# Fitting a minibinder to the aromatic and charged surface of RecX

Exposed aromatic rings offer a binder nonpolar surface to cover, but charged and polar groups beside them lose water when that cover arrives. The regulatory protein RecX from Bacteroidota poses this problem to an 84-residue minibinder. All structures and effects on binding described here come from computation, and none from experiment.

Target sequence: MSAPLYDFDIALNKAQKYCVYQERCQWDIEKKFRDWKVDEEIRDDILVELITQGFINEERFATQFVSGKFRIKQWGKHKIRLELKKRQISTYSINKALESITDEEYRLTLQNLIIKKSRDIKAKNEFEKTQKIAQYLYSKGYETELIWDILHITENE

Starting binder: QKKGRKDLSPKEIRYLERMMMFHLQLAPAMAVMLPKKIEEDAANGKPPGSDDDDDDDDALGVDTILEFIQQLLREAAEVYQILQ

The two are predicted to dock like this:
């Protein structure tokens, strides 16, 4: 076993196993290179190999990230977009992944969150309750225009 | 492309004023979360940008809270400009 070839093969194999465990993006792999102290001279070659072999794929990662965060964690698109931007996912891949969420699904999930949260919130009056619900929904990453519309904040209800 | 104040009905002006106030009320509500989150992160020894599963709940990171506040203020400023 020669040190240069062996280090590349060992690091590549660790990275492949890391990707099989869970969908990963390039940013995730670069973090692991630092943790594993992989020689900087071989990092790009490992990344190219992972991409070429299909172990990482930016659009696939973004699609799975969006699906998991929206369908399981009920995150709004604003939060999903910010977290994908932190991982250096391109605007193109983010936008394409978010298109998988239909407007109908999105509004229904938001309505269900409102119903669920309404049961738990304690407030002095209806105005305070609505404001606390709006804060919760915004913190989940839902857009202010949509929250405003669904809660009927501007209407004479 | 957006309407200026001269083109707005009284009802439209009131709608935009309420929308601006909605943003301005949410911003300090989000800001109150910052001291609590900073204390939690310090107590847990949690570095920024923690590894896997660090984004699996309703908790917001400090940087995300700040981005949300900035977005609220940008949107409020847009409405303010329309109202001038």
């Amino acid at each position: 076993m020669s040190a240069p070839l062996y280090d590349f093969d060992i690091a590549l194999n660790k990275a492949q196993k890391y990707c099989v465990y869970q969908e990963r993006c390039q940013w995730d792999i670069e973090k692991k290179f630092r943790d594993w102290k992989v020689d900087e001279e071989i990092r790009d070659d490992i990344l190219v190999e992972l991409i070429t072999q299909g172990f990482i794929n930016e659009e696939r990662f973004a699609t799975q990230f969006v699906s998991g965060k929206f369908r399981i964690k009920q995150w709004g698109k604003h939060k999903i977009r910010l977290e994908l931007k932190k991982r250096q996912i391109s605007t193109y891949s983010i936008n394409k992944a978010l298109e998988s969420i239909t407007d109908e699904e999105y509004r229904l999930t938001l309505q269900n969150l409102i119903i669920k949260k309404s049961r738990d919130i304690k407030a002095k009056n209806e105005f305070e309750k609505t404001q606390k619900i709006a804060q919760y929904l915004y913190s989940k990453g839902y857009e202010t225009e949509l929250i405003w519309d669904i809660l009927h904040i501007t209407e004479n209800e | 492309q957006k309407k200026g104040r001269k083109d707005l009905s009284p009802k439209e002006i009131r709608y935009l004023e309420r929308m601006m106030m909605f943003h301005l009320q949410l911003a300090p509500a989000m800001a109150v979360m910052l001291p609590k989150k900073i204390e939690e992160d310090a107590a847990n020894g949690k570095p920024p940008g923690s590894d896997d599963d660090d984004d699996d709940d309703d908790a917001l990171g400090v940087d995300t809270i700040l981005e949300f506040i900035q977005q609220l203020l940008r949107e409020a400023a847009e409405v303010y400009q329309i109202l001038q």

The binder's first helix lies across the target's W148, A134 and Q135, an acidic loop passes the target's K79 and K140, and the second helix meets the target's L82 and Y138. Each trial makes replacements in the baseline, the best design so far, and is compared with it.

## The first helix

In trial 1, Y15E with H23N keeps predicted affinity about level with the baseline. The binder's Y15 hydrogen-bonds to the target's W148 and rests against both it and T154, whereas glutamate keeps only T154. Asparagine gives up the histidine's hydrogen bond to the target's T144. New contacts elsewhere, including the binder's L26 against the target's Y138, may compensate. The baseline stays.

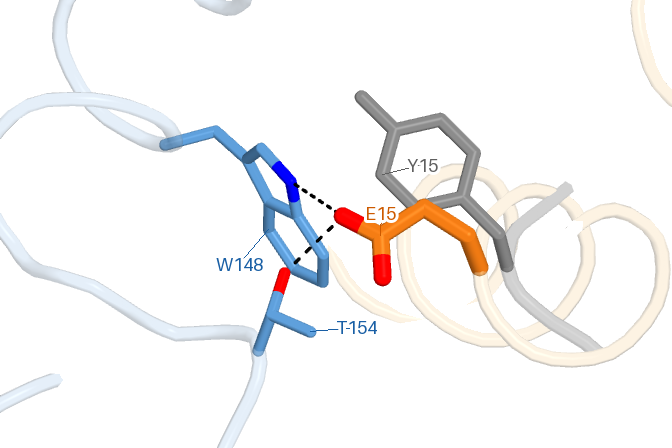
Y15E beside the target's W148 and T154, with the old side chain gray, the new one orange and target residues blue. The close-ups each come from a single predicted structure, whose polar contacts are dashed; the description keeps to bonds found in a majority of the models.

In trial 2, M19G with M33F weakens the predicted association. The binder's M19 covers part of the target's W148, while M33 only grazes the target's Q135. The variant has no reliable modelled placement. Glycine removes a side chain and tends to loosen helices, a plausible cost that cannot be separated from the phenylalanine's effect.

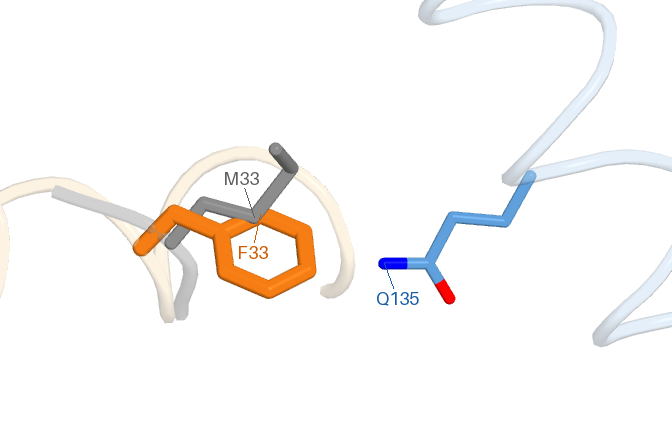
M33F near the target's Q135.

## The loop and the start of the second helix

For trial 3, D52Y with T64Y, the prediction is weaker binding. The binder's D52 has no lasting partner, but T64 hydrogen-bonds to the target's E83. A tyrosine ring may be too bulky in place of that small side chain, although the complex is too uncertain to show this.

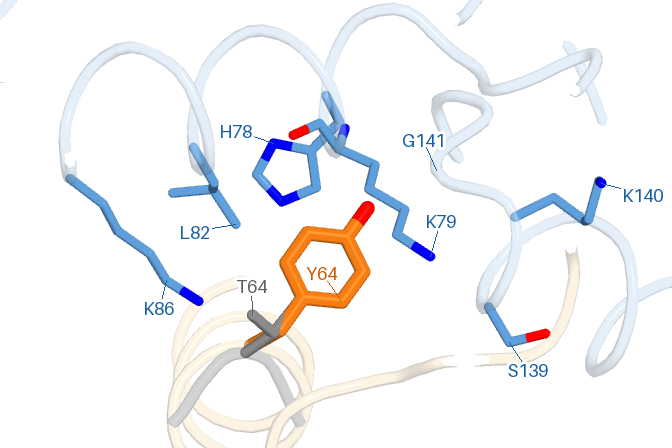
T64Y overlaid on the baseline pose, near the target's H78, K79, L82 and K86.

Trial 4, L60A, lowers predicted affinity. The binder's leucine lies against the target's K79 and S139, and alanine holds neither. Since this replacement comes alone, it suggests that the loop needs a side chain long enough to reach them.

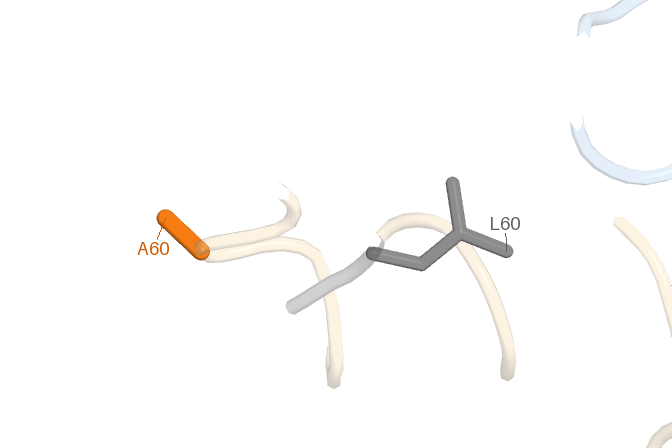
L60A, with the old binder overlaid on the new pose and no target residue near enough to draw.

## Around the target's T144, E145 and K79

In trial 5, H23I with E75D strengthens the modelled association. Both original binder residues hydrogen-bond to the target's T144. Isoleucine now makes only nonpolar contact there, while the shorter aspartate keeps its hydrogen bond. Threonine has both a methyl and a hydroxyl group, so this division of labour may suit it, though neither replacement can be credited alone. Both enter the baseline.

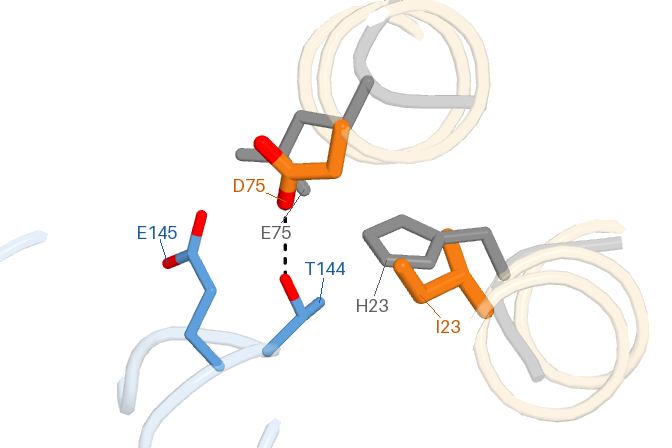
H23I and E75D beside the target's T144 and E145.

Trial 6, M19K with L60N, is predicted to bind better than that baseline. Lysine keeps the methionine's contact with the target's W148 and adds a salt bridge to the target's E145. Asparagine exchanges the leucine's packing for hydrogen bonds to the target's K79 and the backbone of S139. Each appears to find polar partners that a nonpolar side chain leaves unused, and both are carried forward.

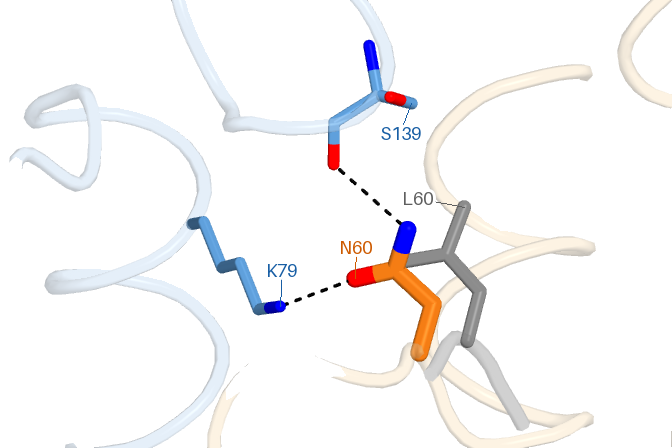
L60N beside the target's K79 and S139.

Trial 7, K19I, reduces predicted affinity. Isoleucine still touches the target's W148 and E145 but cannot form the salt bridge, and the binder's Y15 moves its hydrogen bonding from W148 to the target's E145 and D149. This single replacement supports the value of lysine, probably because its hydrocarbon stem suits the ring and its charged tip suits the acid.

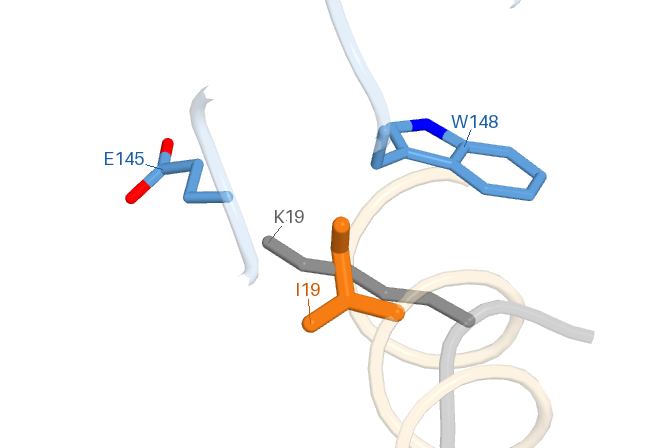
K19I beside the target's E145 and W148.

## The loop and the face of the target's Y138

In trial 8, A59S with L72K greatly weakens the predicted association. The binder's A59 only brushes the target's K79, whereas L72 lies against the target's Y138 and shares a hydrogen bond with it that involves the backbone. No dependable complex emerges. A long, charged side chain may fit poorly beside that ring, but the serine could also contribute.

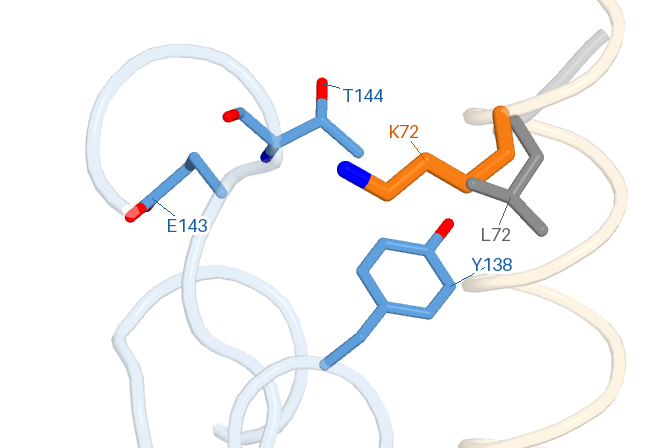
L72K overlaid on the baseline pose, near the target's Y138, E143 and T144.

For trial 9, D51W with N60W, computed binding is weaker. Binder position 51 has no persistent contact with either side chain. At position 60, tryptophan leans on the target's K79 and S139 without the asparagine's hydrogen bonds, and the binder's T64 loses its bond to the target's E83. Added bulk seems a poor substitute for polar pairing here.

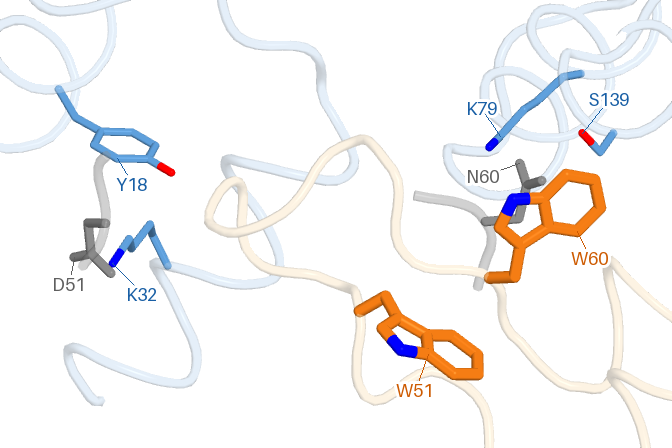
N60W and D51W with the target's Y18, K32, K79 and S139.

Trial 10, R18S with M30N, sharply lowers predicted affinity, and the binder shifts on the target. Its R18 is only marginally in contact with the target's W148 and H152, and serine loses even that. Its M30 covers the target's Y138, whereas asparagine merely skims Q135. Removing nonpolar cover from the tyrosine is a likely cost.

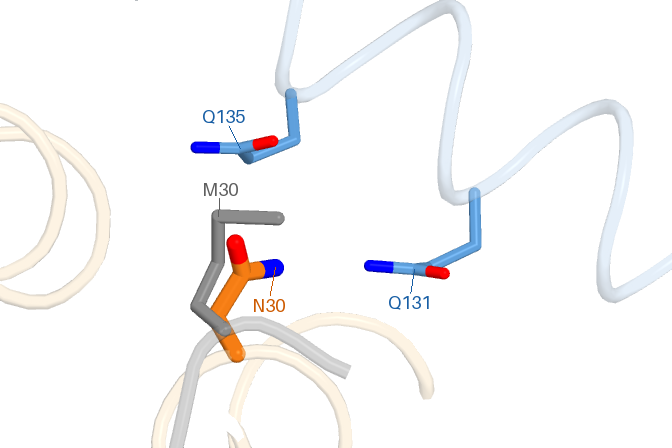
M30N near the target's Q131 and Q135, with the old binder overlaid on the new pose.

## The nonpolar patches and their polar borders

In trial 11, F22Y with E67L leaves the modelled association much weaker, with no trustworthy placement. The binder's F22 sits among the target's A134, I147 and W148, and E67 rests on the target's L82. A hydroxyl in the nonpolar pocket might lack a partner, but the leucine's share of the loss is unknown.

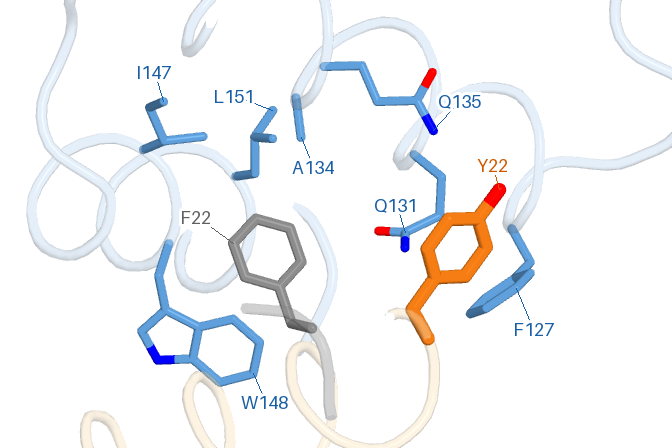
F22Y overlaid on the baseline pose, among target residues including A134, I147, W148 and L151.

Trial 12, N60D with Q71E, is predicted to bind far less well. Aspartate forms a salt bridge with the target's K79 but loses the hydrogen bond to the backbone of S139, perhaps because it lacks the amide's donor group. Binder position 71 stays against the target's H78, while the binder's D58 loses its salt bridge to the target's K140. More negative charge does not necessarily suit a basic surface.

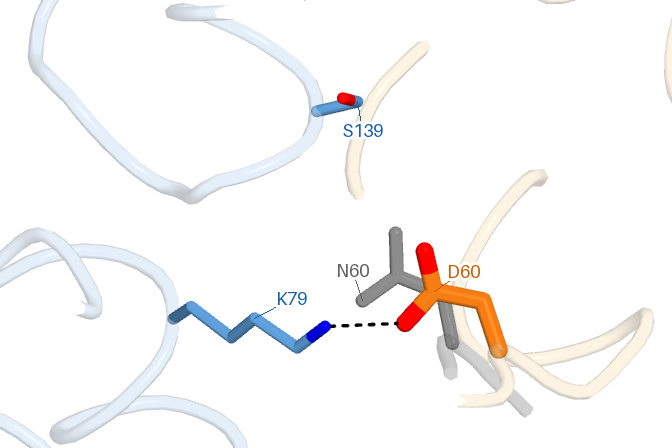
N60D beside the target's K79 and S139.

## The second helix and the loop

Trial 13, L72F with D75S, cuts predicted affinity severely. In the baseline these binder positions meet the target's Y138 and T144, respectively, and the variant cannot be placed with confidence. Phenylalanine may crowd the tyrosine, serine may fail to reproduce the aspartate's hydrogen bond, or both.

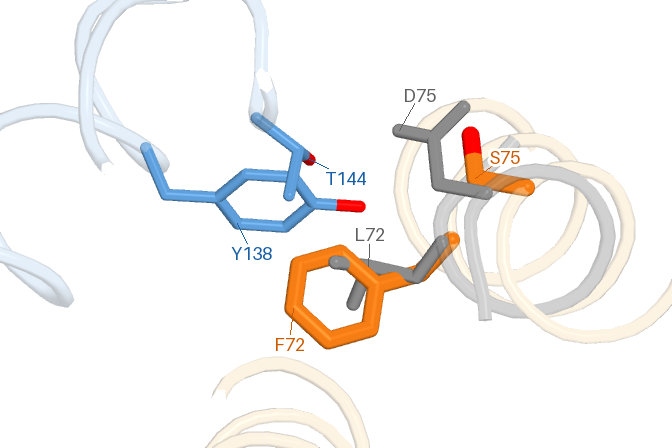
L72F and D75S with the target's Y138 and T144.

In trial 14, D53E with E67D greatly weakens the computed association. Binder position 53 loses its faint contacts with the target's Y18, Q22 and R24. Position 67 leaves the target's L82 and hydrogen-bonds to Y138, but the whole binder now sits differently, so that bond is no addition to the old interface. Preserving charge does not guarantee preserving the fit.

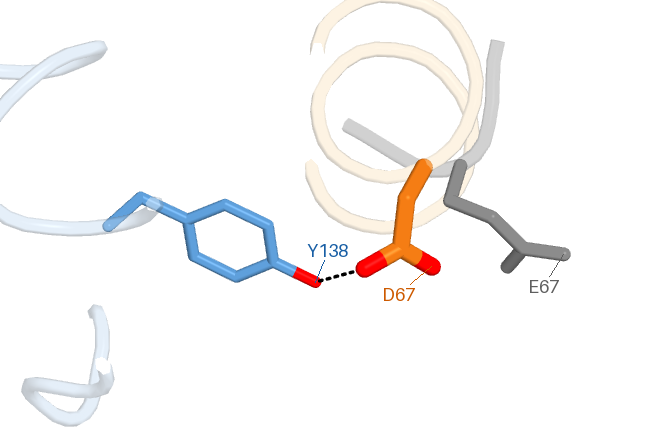
E67D near the target's Y138, with the old binder overlaid on the new pose.

For trial 15, D52A, predicted binding is essentially unchanged. Neither aspartate nor alanine engages the target steadily, which suggests that this loop charge is dispensable. The baseline keeps D52.

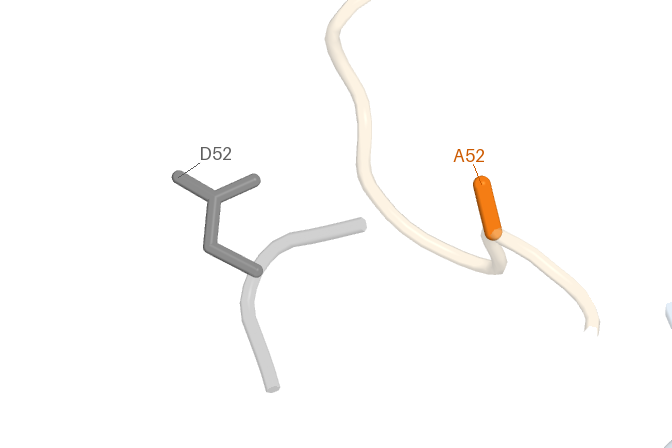
D52A, with the old binder overlaid on the new pose and no target residue near enough to draw.

Trial 16, L72A, raises predicted affinity. Alanine keeps both the packing and the backbone hydrogen bond with the target's Y138. Elsewhere, the binder's Q25 gains a hydrogen bond to the target's Q135, and its M30 reaches the target's S139. The smaller side chain may let the helices settle more closely, consistent with the losses in trials carrying lysine or phenylalanine here. A72 joins the baseline.

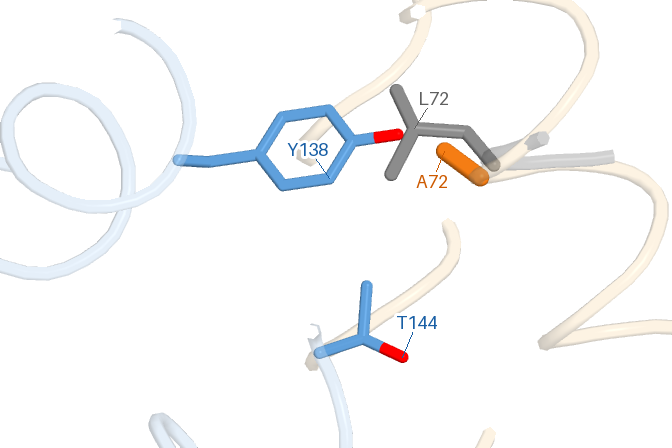
L72A beside the target's Y138 and T144.

## The pocket beside the target's W148

In trial 17, K11H with F22Y markedly weakens the predicted association and yields no credible placement. In the baseline, the binder's K11 touches the target's E157, and F22 nestles among the target's A134, I147, W148, L151 and H152. F22Y accompanies a large loss with two different partners, which casts suspicion on the hydroxyl without isolating it.

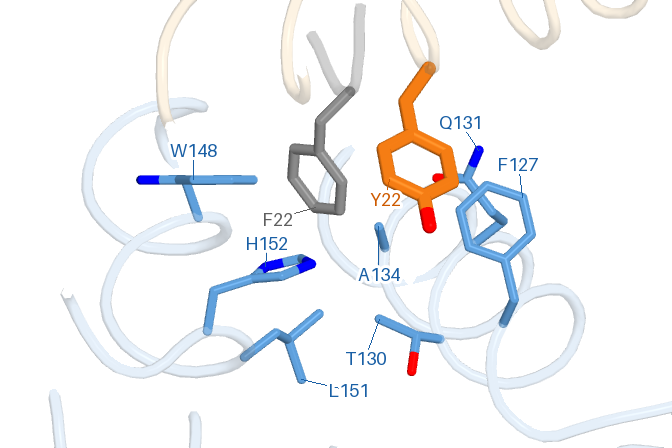
F22Y overlaid on the baseline pose, among target residues including A134, W148, L151 and H152.

## What the site asks of a binder

The best design carries M19K, H23I, L60N, L72A and E75D. It is predicted to bind far better than the starting design, and its interface is modelled with confidence.

Final binder: QKKGRKDLSPKEIRYLERKMMFILQLAPAMAVMLPKKIEEDAANGKPPGSDDDDDDDDANGVDTILEFIQQALRDAAEVYQILQ

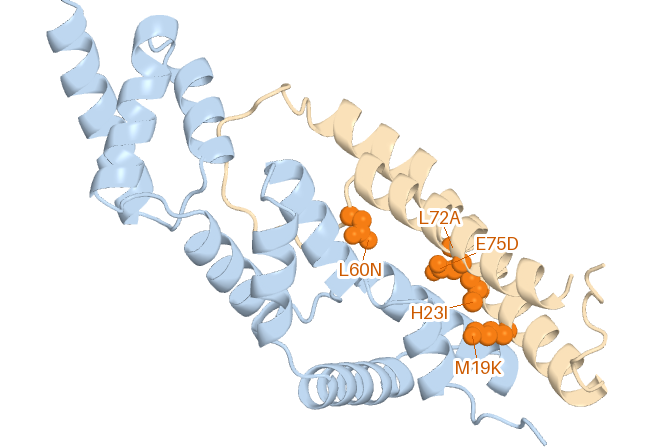
The whole final complex, with the target pale blue, the binder pale orange and side chains that differ from the start as orange spheres.

The predictions favor a nonpolar centre with closely matched polar edges. The binder's F22 fills the pocket beside the target's W148, L26 and M30 cover the target's Y138, and F68 lies between that ring and the target's K79 and L82. These roles rest on modelled contacts or paired replacements, and single replacements give firmer evidence at three binder positions. Position 19 favors lysine, which spans the target's W148 and E145. Position 60 needs to reach the target's K79 and S139, with asparagine the best of those tried. Position 72 favors alanine over leucine against the target's Y138. The binder's I23 and D75 are favored as a pair around the target's T144.

The predictions argue against stripping back position 60 or removing the charge at 19. More tentatively, they discourage tyrosine at 22, a short polar residue at 30, tryptophan or aspartate at 60, and bulk at 64 or 72.